# Shaping a nanobody against Regulator of microtubule dynamics protein 1

The target is Regulator of microtubule dynamics protein 1 from Apinae bees, or possibly one domain of it: MLQRAMELNPKEPTLMYMLGTWCYQVADLTWYQRKIASVIFGEPPSSSFEEALKYFETAEEIDPNFYSQNLLMLGKTYLKLNQKELATKYLKMALEYPAKNEDDRDAKQEAHKLLKKF

The starting binder is a 123-residue nanobody: DVQLVESGGGLVQPGGSLRLSCVASGFTFSSYFMGWVRQAPGKGLEWVSYIRFPQGISYADSVEGRFAISRDNAKNTLYLQMNRLKPEDTAVYYCAKEYELILAMSGEDVSIAGQGTQVTVSS

Predicted structure:
């Protein structure tokens, strides 16, 4: 499903961002949230932060700096993978991104918050 | 509680224009990528367009240059301006939330929440 979407739309950085976000959210579910999902849907959804990273990196590779939220998510995903140096790089890029809309302001605010924890 | 109500379809001659609307409720509309998918008679779902902000707009190749997607977050409403309509554009048009867009773009058959709005382009 996700691989098929990428094959059909190989130059769509926003699609890669949406796929990465889905993977990230599924990877970030707690054991309790997975249990509830498995009762409702019959099987728990499954993904990983490594899979999410692949999609967010593909999005950035297709169109560098196309979306501040993708930079934020690169930073957040690298944090989940204990890659502090790369996380800092992308969080700073999100923090310094010129804000033109609410997504950009939200990404800047979250990046600032996360960098303060260092 | 998610509701998507499409309107604005109809019968139009080739070369004509229509403007579709989709009123959303039951979720925070402004927080999602939204888009349009369509289903021609006897065919599967085809992704048409999506939008987040002006920087996050994309179109399927078959409609680029003819269709314009927009949204009004204050009114929880998604729009599709369709110009220079062709018989190939004949379909039921559905608005779709982020996940359904991904499924449609992957070529999957999905259930869409709304009833859709029929667009028929015929002489």
């Amino acid at each position: 499903m996700l691989q098929r979407a990428m094959e059909l739309n190989p130059k769509e950085p926003t699609l890669m961002y949406m796929l990465g976000t889905w993977c990230y959210q599924v990877a970030d579910l707690t054991w309790y949230q997975r249990k509830i999902a498995s009762v409702i849907f019959g099987e728990p959804p499954s993904s990983s932060f490594e899979e999410a990273l692949k999609y967010f990196e593909t999005a950035e590779e297709i169109d560098p700096n196309f979306y501040s939220q993708n930079l934020l998510m690169l930073g957040k995903t690298y944090l989940k993978l204990n890659q502090k140096e790369l996380a800092t790089k992308y969080l700073k890029m999100a923090l310094e991104y010129p804000a033109k809309n609410e997504d950009d302001r939200d990404a800047k605010q979250e990046a600032h918050k996360l960098l303060k924890k260092f | 509680d998610v509701q998507l109500v499409e309107s604005g379809g109809g019968l139009v001659q080739p070369g004509g224009s229509l403007r579709l609307s989709c009123v959303a409720s039951g979720f925070t509309f402004s927080s999602y990528f939204m888009g349009w998918v369509r289903q021609a008679p006897g065919k599967g779902l085809e992704w048409v367009s999506y939008i987040r902000f002006p920087q996050g707009i994309s179109y399927a190749d078959s409609v680029e240059g003819r269709f314009a997607i927009s949204r009004d977050n204050a009114k929880n409403t998604l729009y599709l301006q369709m110009n220079r309509l062709k018989p190939e554009d004949t379909a039921v048009y559905y608005c779709a939330k982020e996940y359904e867009l991904i499924l449609a773009m992957s070529g999957e058959d999905v259930s869409i929440a709304g009833q859709g709005t029929q667009v028929t382009v015929s002489s």

The site is largely helical. The target offers a mostly nonpolar patch around Thr14, Leu15, Tyr17 and Met18, an aromatic loop pair in Phe66 and Tyr67, and polar partners including Asn9, Glu12, Asn101 and Asp103.

All structures here are computed, so every effect on binding is a prediction rather than a measurement. Each round compares one mutation with the reference, the best design so far. Residues are numbered sequentially along each chain, not by an antibody scheme.

## Around target Glu12

Round 1 tries Tyr50Trp, replacing a binder tyrosine that hydrogen-bonds to target Glu12 and rests against Thr14. The variant ranks lower. It has no reliable modeled pose, so we can only infer that the larger ring is hard to accommodate.

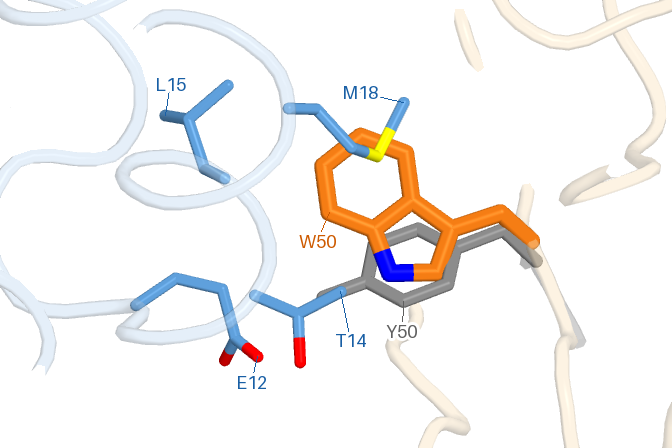
Tyr50Trp, with the old side chain in gray, the new one in orange, and target Glu12, Thr14, Leu15 and Met18 in blue. Each close-up shows one of several predicted models, with close polar atoms joined by dashes; some don't hold up in repeat predictions, and the text doesn't count them.

Binder Ser58 also hydrogen-bonds to target Glu12, and round 2 tests Ser58Glu. Predicted binding is reduced, and the binder's placement becomes uncertain. Glutamate probably replaces a hydrogen bond with repulsion between negative charges.

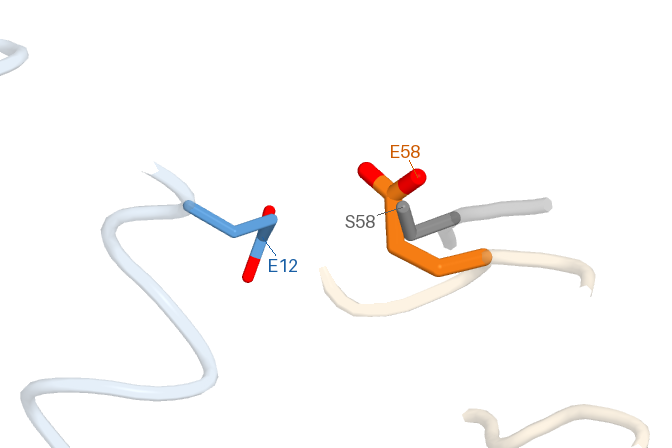
Ser58Glu with target Glu12.

## The binder loop facing target Tyr67 and Asp103

Round 3 makes Gly56Leu, at a glycine with no consistent target contact. This design ranks higher and becomes the reference. Leu56 lies against target Phe66 and Tyr67, while binder Ser106 loses touch with target Met1. Covering the two aromatic rings with a nonpolar side chain likely accounts for the gain.

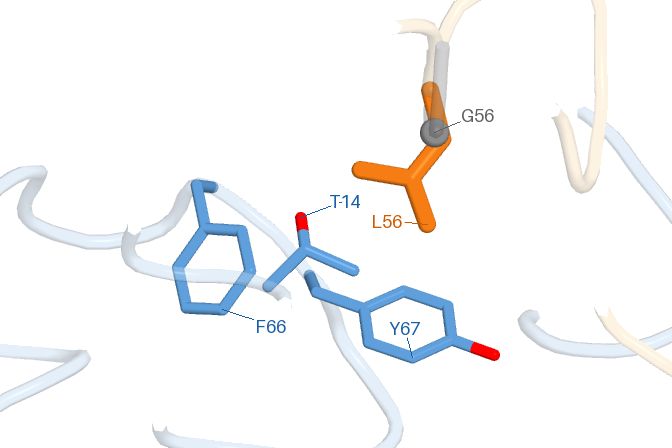
Gly56Leu with target Thr14, Phe66 and Tyr67.

In round 4, Leu56Glu replaces the leucine on target Phe66 and Tyr67. The result is expected to be a much weaker binder. No dependable pose emerges, but burying a charge against aromatic rings would plausibly be costly.

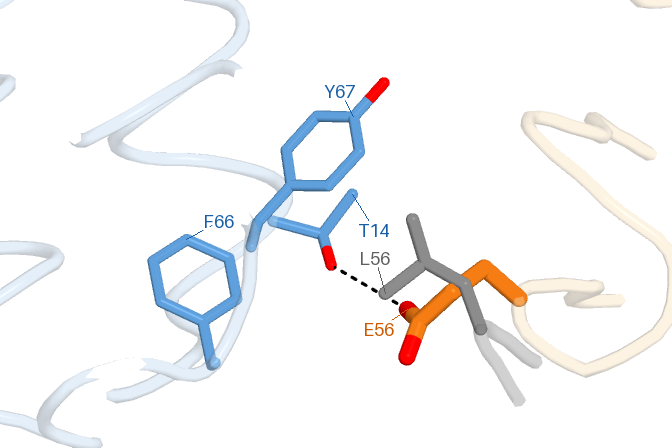
Leu56Glu with target Thr14, Phe66 and Tyr67.

Round 5, Phe53Asn, exchanges a ring that leans on target Asn101 and Asp103. Predicted binding is improved, and the mutation is carried forward. Asn53 hydrogen-bonds to Asp103, suggesting that an amide suits this polar spot better than a hydrophobic ring. Binder Gln55 also gains contact with target Lys100 and recovers its starting hydrogen bond to Asn101, while binder Ile102 reaches target Leu15.

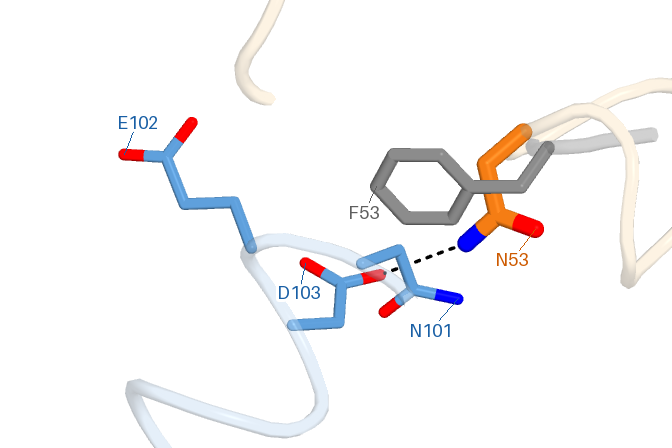
Phe53Asn with target Asn101, Glu102 and Asp103.

## Over target Thr14

Round 6 tests Tyr50Leu. In the current reference, the tyrosine touches target Thr14 and hydrogen-bonds to both it and Glu12. The variant ranks higher, so Leu50 joins the reference.

Leucine keeps the Thr14 contact without either hydrogen bond, and binder Trp47 now meets target Asn9. Binder Glu98, Ile102 and Met105 lose their packing against target Met18, Leu15 and Asn9, respectively. A smaller side chain may let the surfaces settle together, though the contacts alone do not explain the gain.

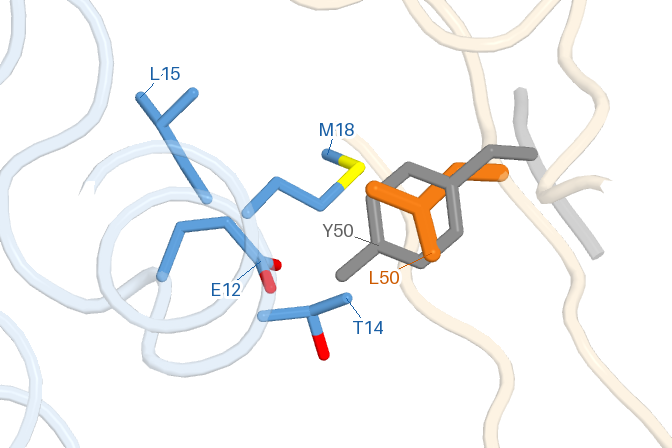
Tyr50Leu with target Glu12, Thr14, Leu15 and Met18.

Binder Phe33 sits among target Thr14, Tyr17, Met18 and Tyr67, and round 7 enlarges it with Phe33Trp. Predicted binding is sharply reduced. Tryptophan touches the same residues, but binder Asn53 loses its bond to target Asp103, and binder Trp47 and Ile102 part from target Asn9 and Leu19. New contacts form from binder Ser58, Tyr99 and Leu103 to target Thr14, Trp22 and Met1, respectively. The extra bulk appears to shift the wider interface.

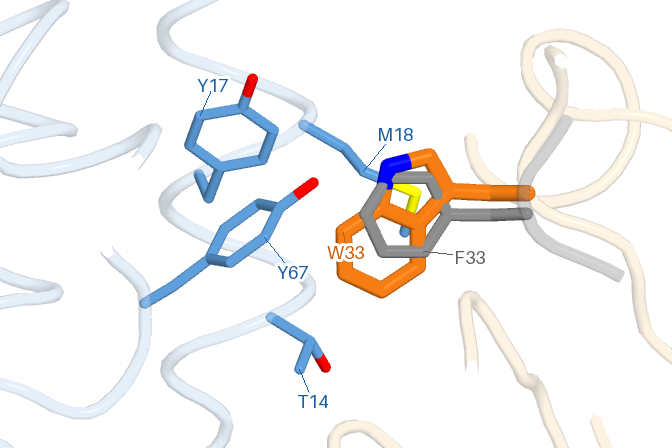
Phe33Trp with target Thr14, Tyr17, Met18 and Tyr67.

## The target's N-terminal end

Round 8 introduces Ser106Tyr where the serine, in this reference, touches target Met1. The design ranks lower. Yet Tyr106 spreads across target Met1, Arg4, Ala5, Leu8 and Leu19, hydrogen-bonds to the Met1 backbone, and bonds to Arg4 through its own backbone. These contacts do not explain the drop, and they show that a larger footprint need not rank higher.

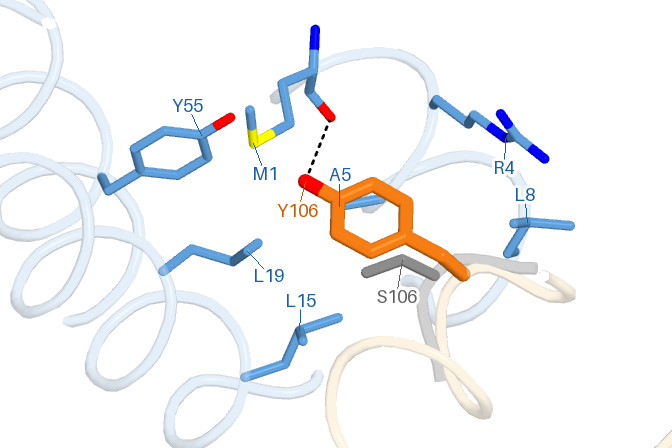
Ser106Tyr with target Met1, Arg4, Ala5, Leu8, Leu15, Leu19 and Tyr55.

## The aromatic pair and neighboring Asp103

Round 9, Leu56Phe, puts a ring in place of the leucine covering target Phe66 and Tyr67. It ranks far lower. Phe56 keeps both partners and adds target Thr14, while binder Glu98 regains target Met18. The rigid ring may fit awkwardly, although the contacts give no clear cause for so large a fall.

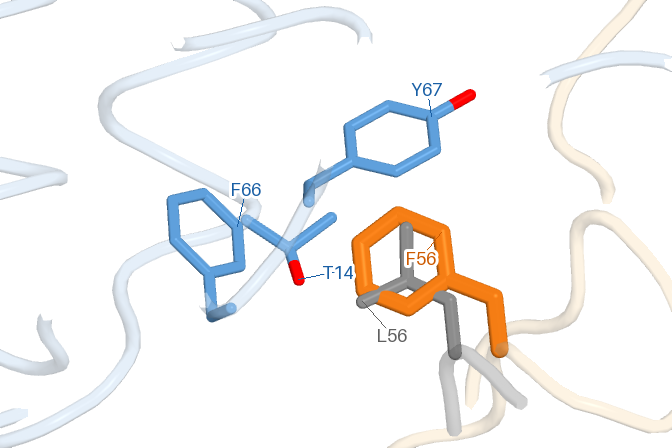
Leu56Phe with target Thr14, Phe66 and Tyr67.

Binder Arg52 lies against target Asp103 and forms a salt bridge with it. With Arg52Thr in round 10, the nanobody is expected to be a much weaker binder. Its pose cannot be assigned with confidence. Threonine is short and neutral, so loss of the charge pair is the likely cause.

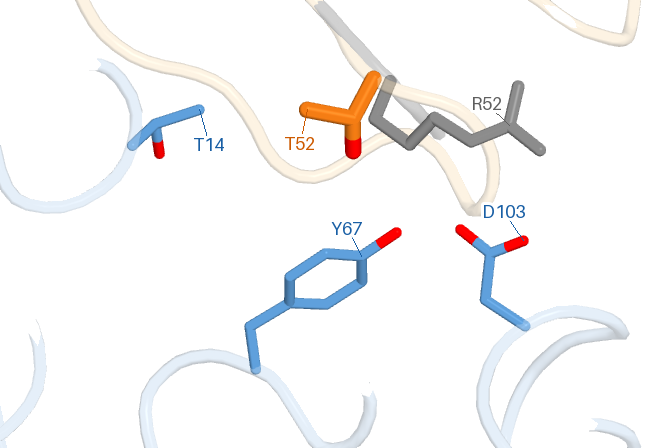
Arg52Thr laid onto the reference pose, with target Thr14, Tyr67 and Asp103.

Round 11 tries Leu56Met, swapping the branched side chain on target Phe66 and Tyr67 for an unbranched one. Predicted binding is reduced. Met56 touches both rings and target Thr14, and binder Tyr99 gains contact with target Trp22. Both methionine and phenylalanine reach Thr14 and trail leucine, which suggests that a compact shape matters alongside hydrophobicity.

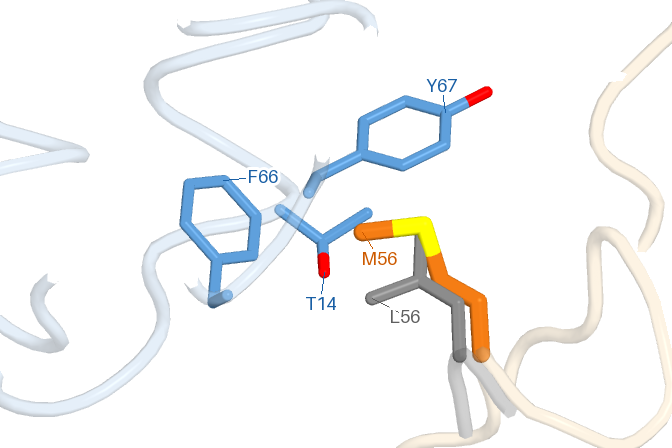
Leu56Met with target Thr14, Phe66 and Tyr67.

## Beside target Trp22

In the reference, binder Tyr99 only grazes target Trp22. Round 12 makes Tyr99Met, and predicted binding is essentially unchanged, so the reference stands. Met99 settles against Trp22, while binder Trp47 loses target Asn9. These changes may offset each other, or both may matter little.

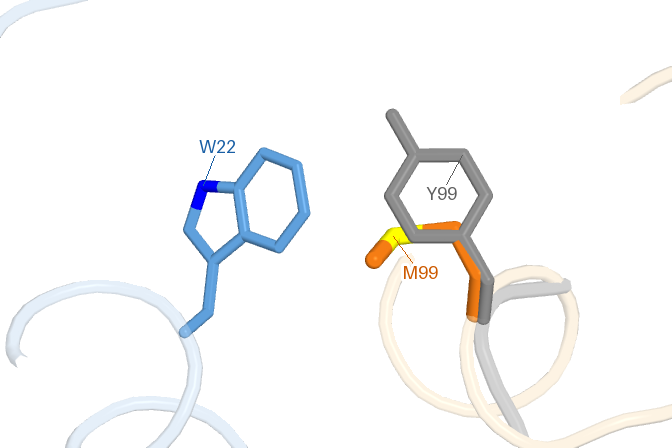
Tyr99Met with target Trp22.

Round 13 replaces the same glancing tyrosine through Tyr99Asn. The variant ranks about level with the reference and is not kept. Asn99 makes no lasting target contact, so this position seems to contribute little.

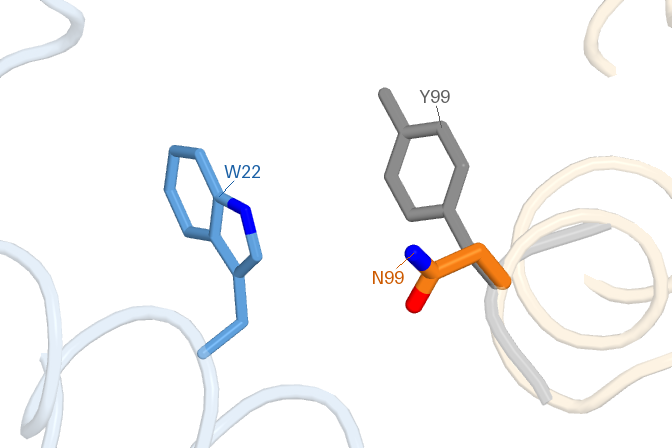
Tyr99Asn with target Trp22.

## Between target Met18 and Tyr67

Round 14, Phe33Val, shortens the side chain that spans target Thr14, Tyr17, Met18 and Tyr67. The design ranks lower. Valine reaches only Thr14 and Met18, and binder Trp47 loses target Asn9. Binder Arg52 now touches and hydrogen-bonds to target Tyr67, and binder Glu98 meets target Met18, but these gains apparently cannot replace the ring.

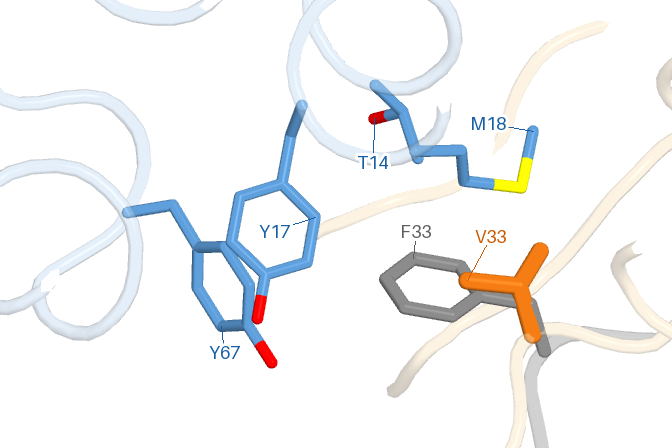
Phe33Val with target Thr14, Tyr17, Met18 and Tyr67.

Round 15 tests Phe33Leu within that same cluster. This variant is expected to be a weaker binder. Leu33 retains only target Met18. Again binder Glu98 gains Met18 and binder Trp47 loses target Asn9. Leucine probably lacks the reach and flat face needed to engage the target's tyrosines.

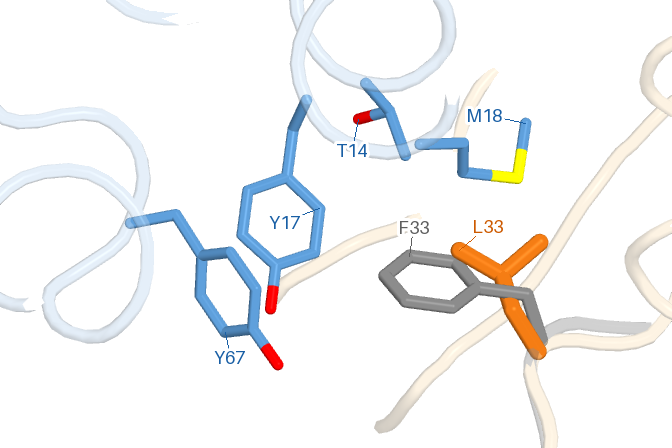
Phe33Leu with target Thr14, Tyr17, Met18 and Tyr67.

In round 16, Phe33Tyr adds a hydroxyl to the ring spanning those residues. Predicted binding is reduced. Tyr33 still rests on target Thr14, Tyr17 and Met18, but its packing against Tyr67 gives way to a hydrogen bond. That bond may not repay the cost of stripping water from the hydroxyl.

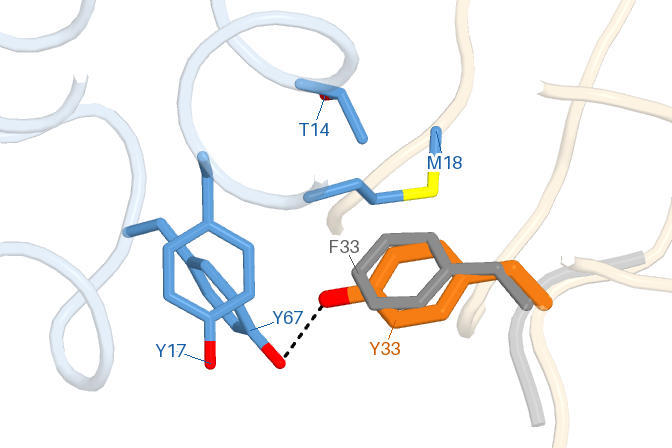
Phe33Tyr with target Thr14, Tyr17, Met18 and Tyr67.

## The polar patch at target Asn101 and Asp103

Round 17 makes Asn53Ser, shortening the side chain that hydrogen-bonds to target Asp103. It ranks lower, and Asn53 stays. Serine bonds to target Asn101 instead, and this neutral partner is probably worth less than the charged aspartate.

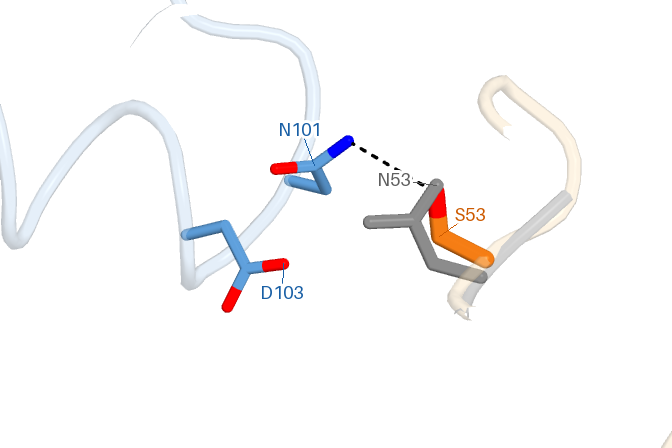
Asn53Ser with target Asn101 and Asp103.

## The whole interface

The best design carries Tyr50Leu, Phe53Asn and Gly56Leu. It ranks far higher than the start, and its interface is predicted with confidence.

Its sequence is: DVQLVESGGGLVQPGGSLRLSCVASGFTFSSYFMGWVRQAPGKGLEWVSLIRNPQLISYADSVEGRFAISRDNAKNTLYLQMNRLKPEDTAVYYCAKEYELILAMSGEDVSIAGQGTQVTVSS

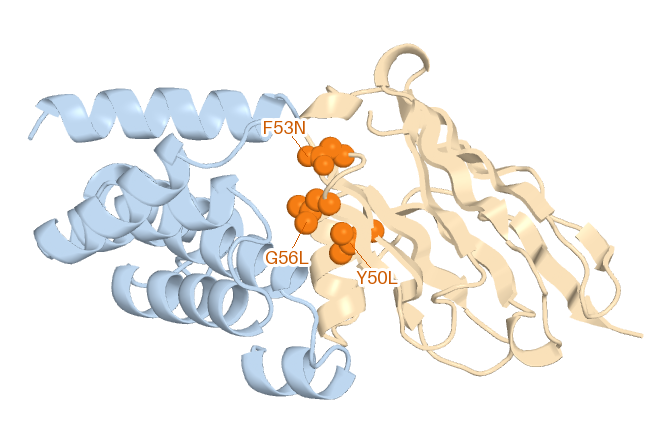
The final complex, with the target in pale blue, the binder in pale orange, and side chains that differ from the start as orange spheres.

## What this target wants from a binder

On the nonpolar surface, the predictions favor closely fitted side chains. Binder Phe33 spans target Thr14, Tyr17, Met18 and Tyr67, and it outranks the larger, smaller and more polar replacements tried. Leucine is preferred both at binder position 50, over target Thr14, and at position 56, over target Phe66 and Tyr67.

At target Asp103, they favor a positive charge from binder Arg52 and a hydrogen bond from Asn53. At target Glu12, they favor a small neutral donor such as binder Ser58. The modeled interface also pairs binder Trp47 with target Asn9 and Glu12, Gln55 with Lys100 and Asn101, Ile102 with Met18 and Leu19, and Met105 with Asn9 and Leu15, though no round tests those binder positions.

The predictions argue against glutamate at binder positions 56 and 58, tryptophan at 33 and 50, phenylalanine or methionine at 56, tyrosine at 106, and giving up Arg52. Position 99 tolerates both substitutions tried. Overall, they favor matching each patch's shape and polarity over simply adding contacts.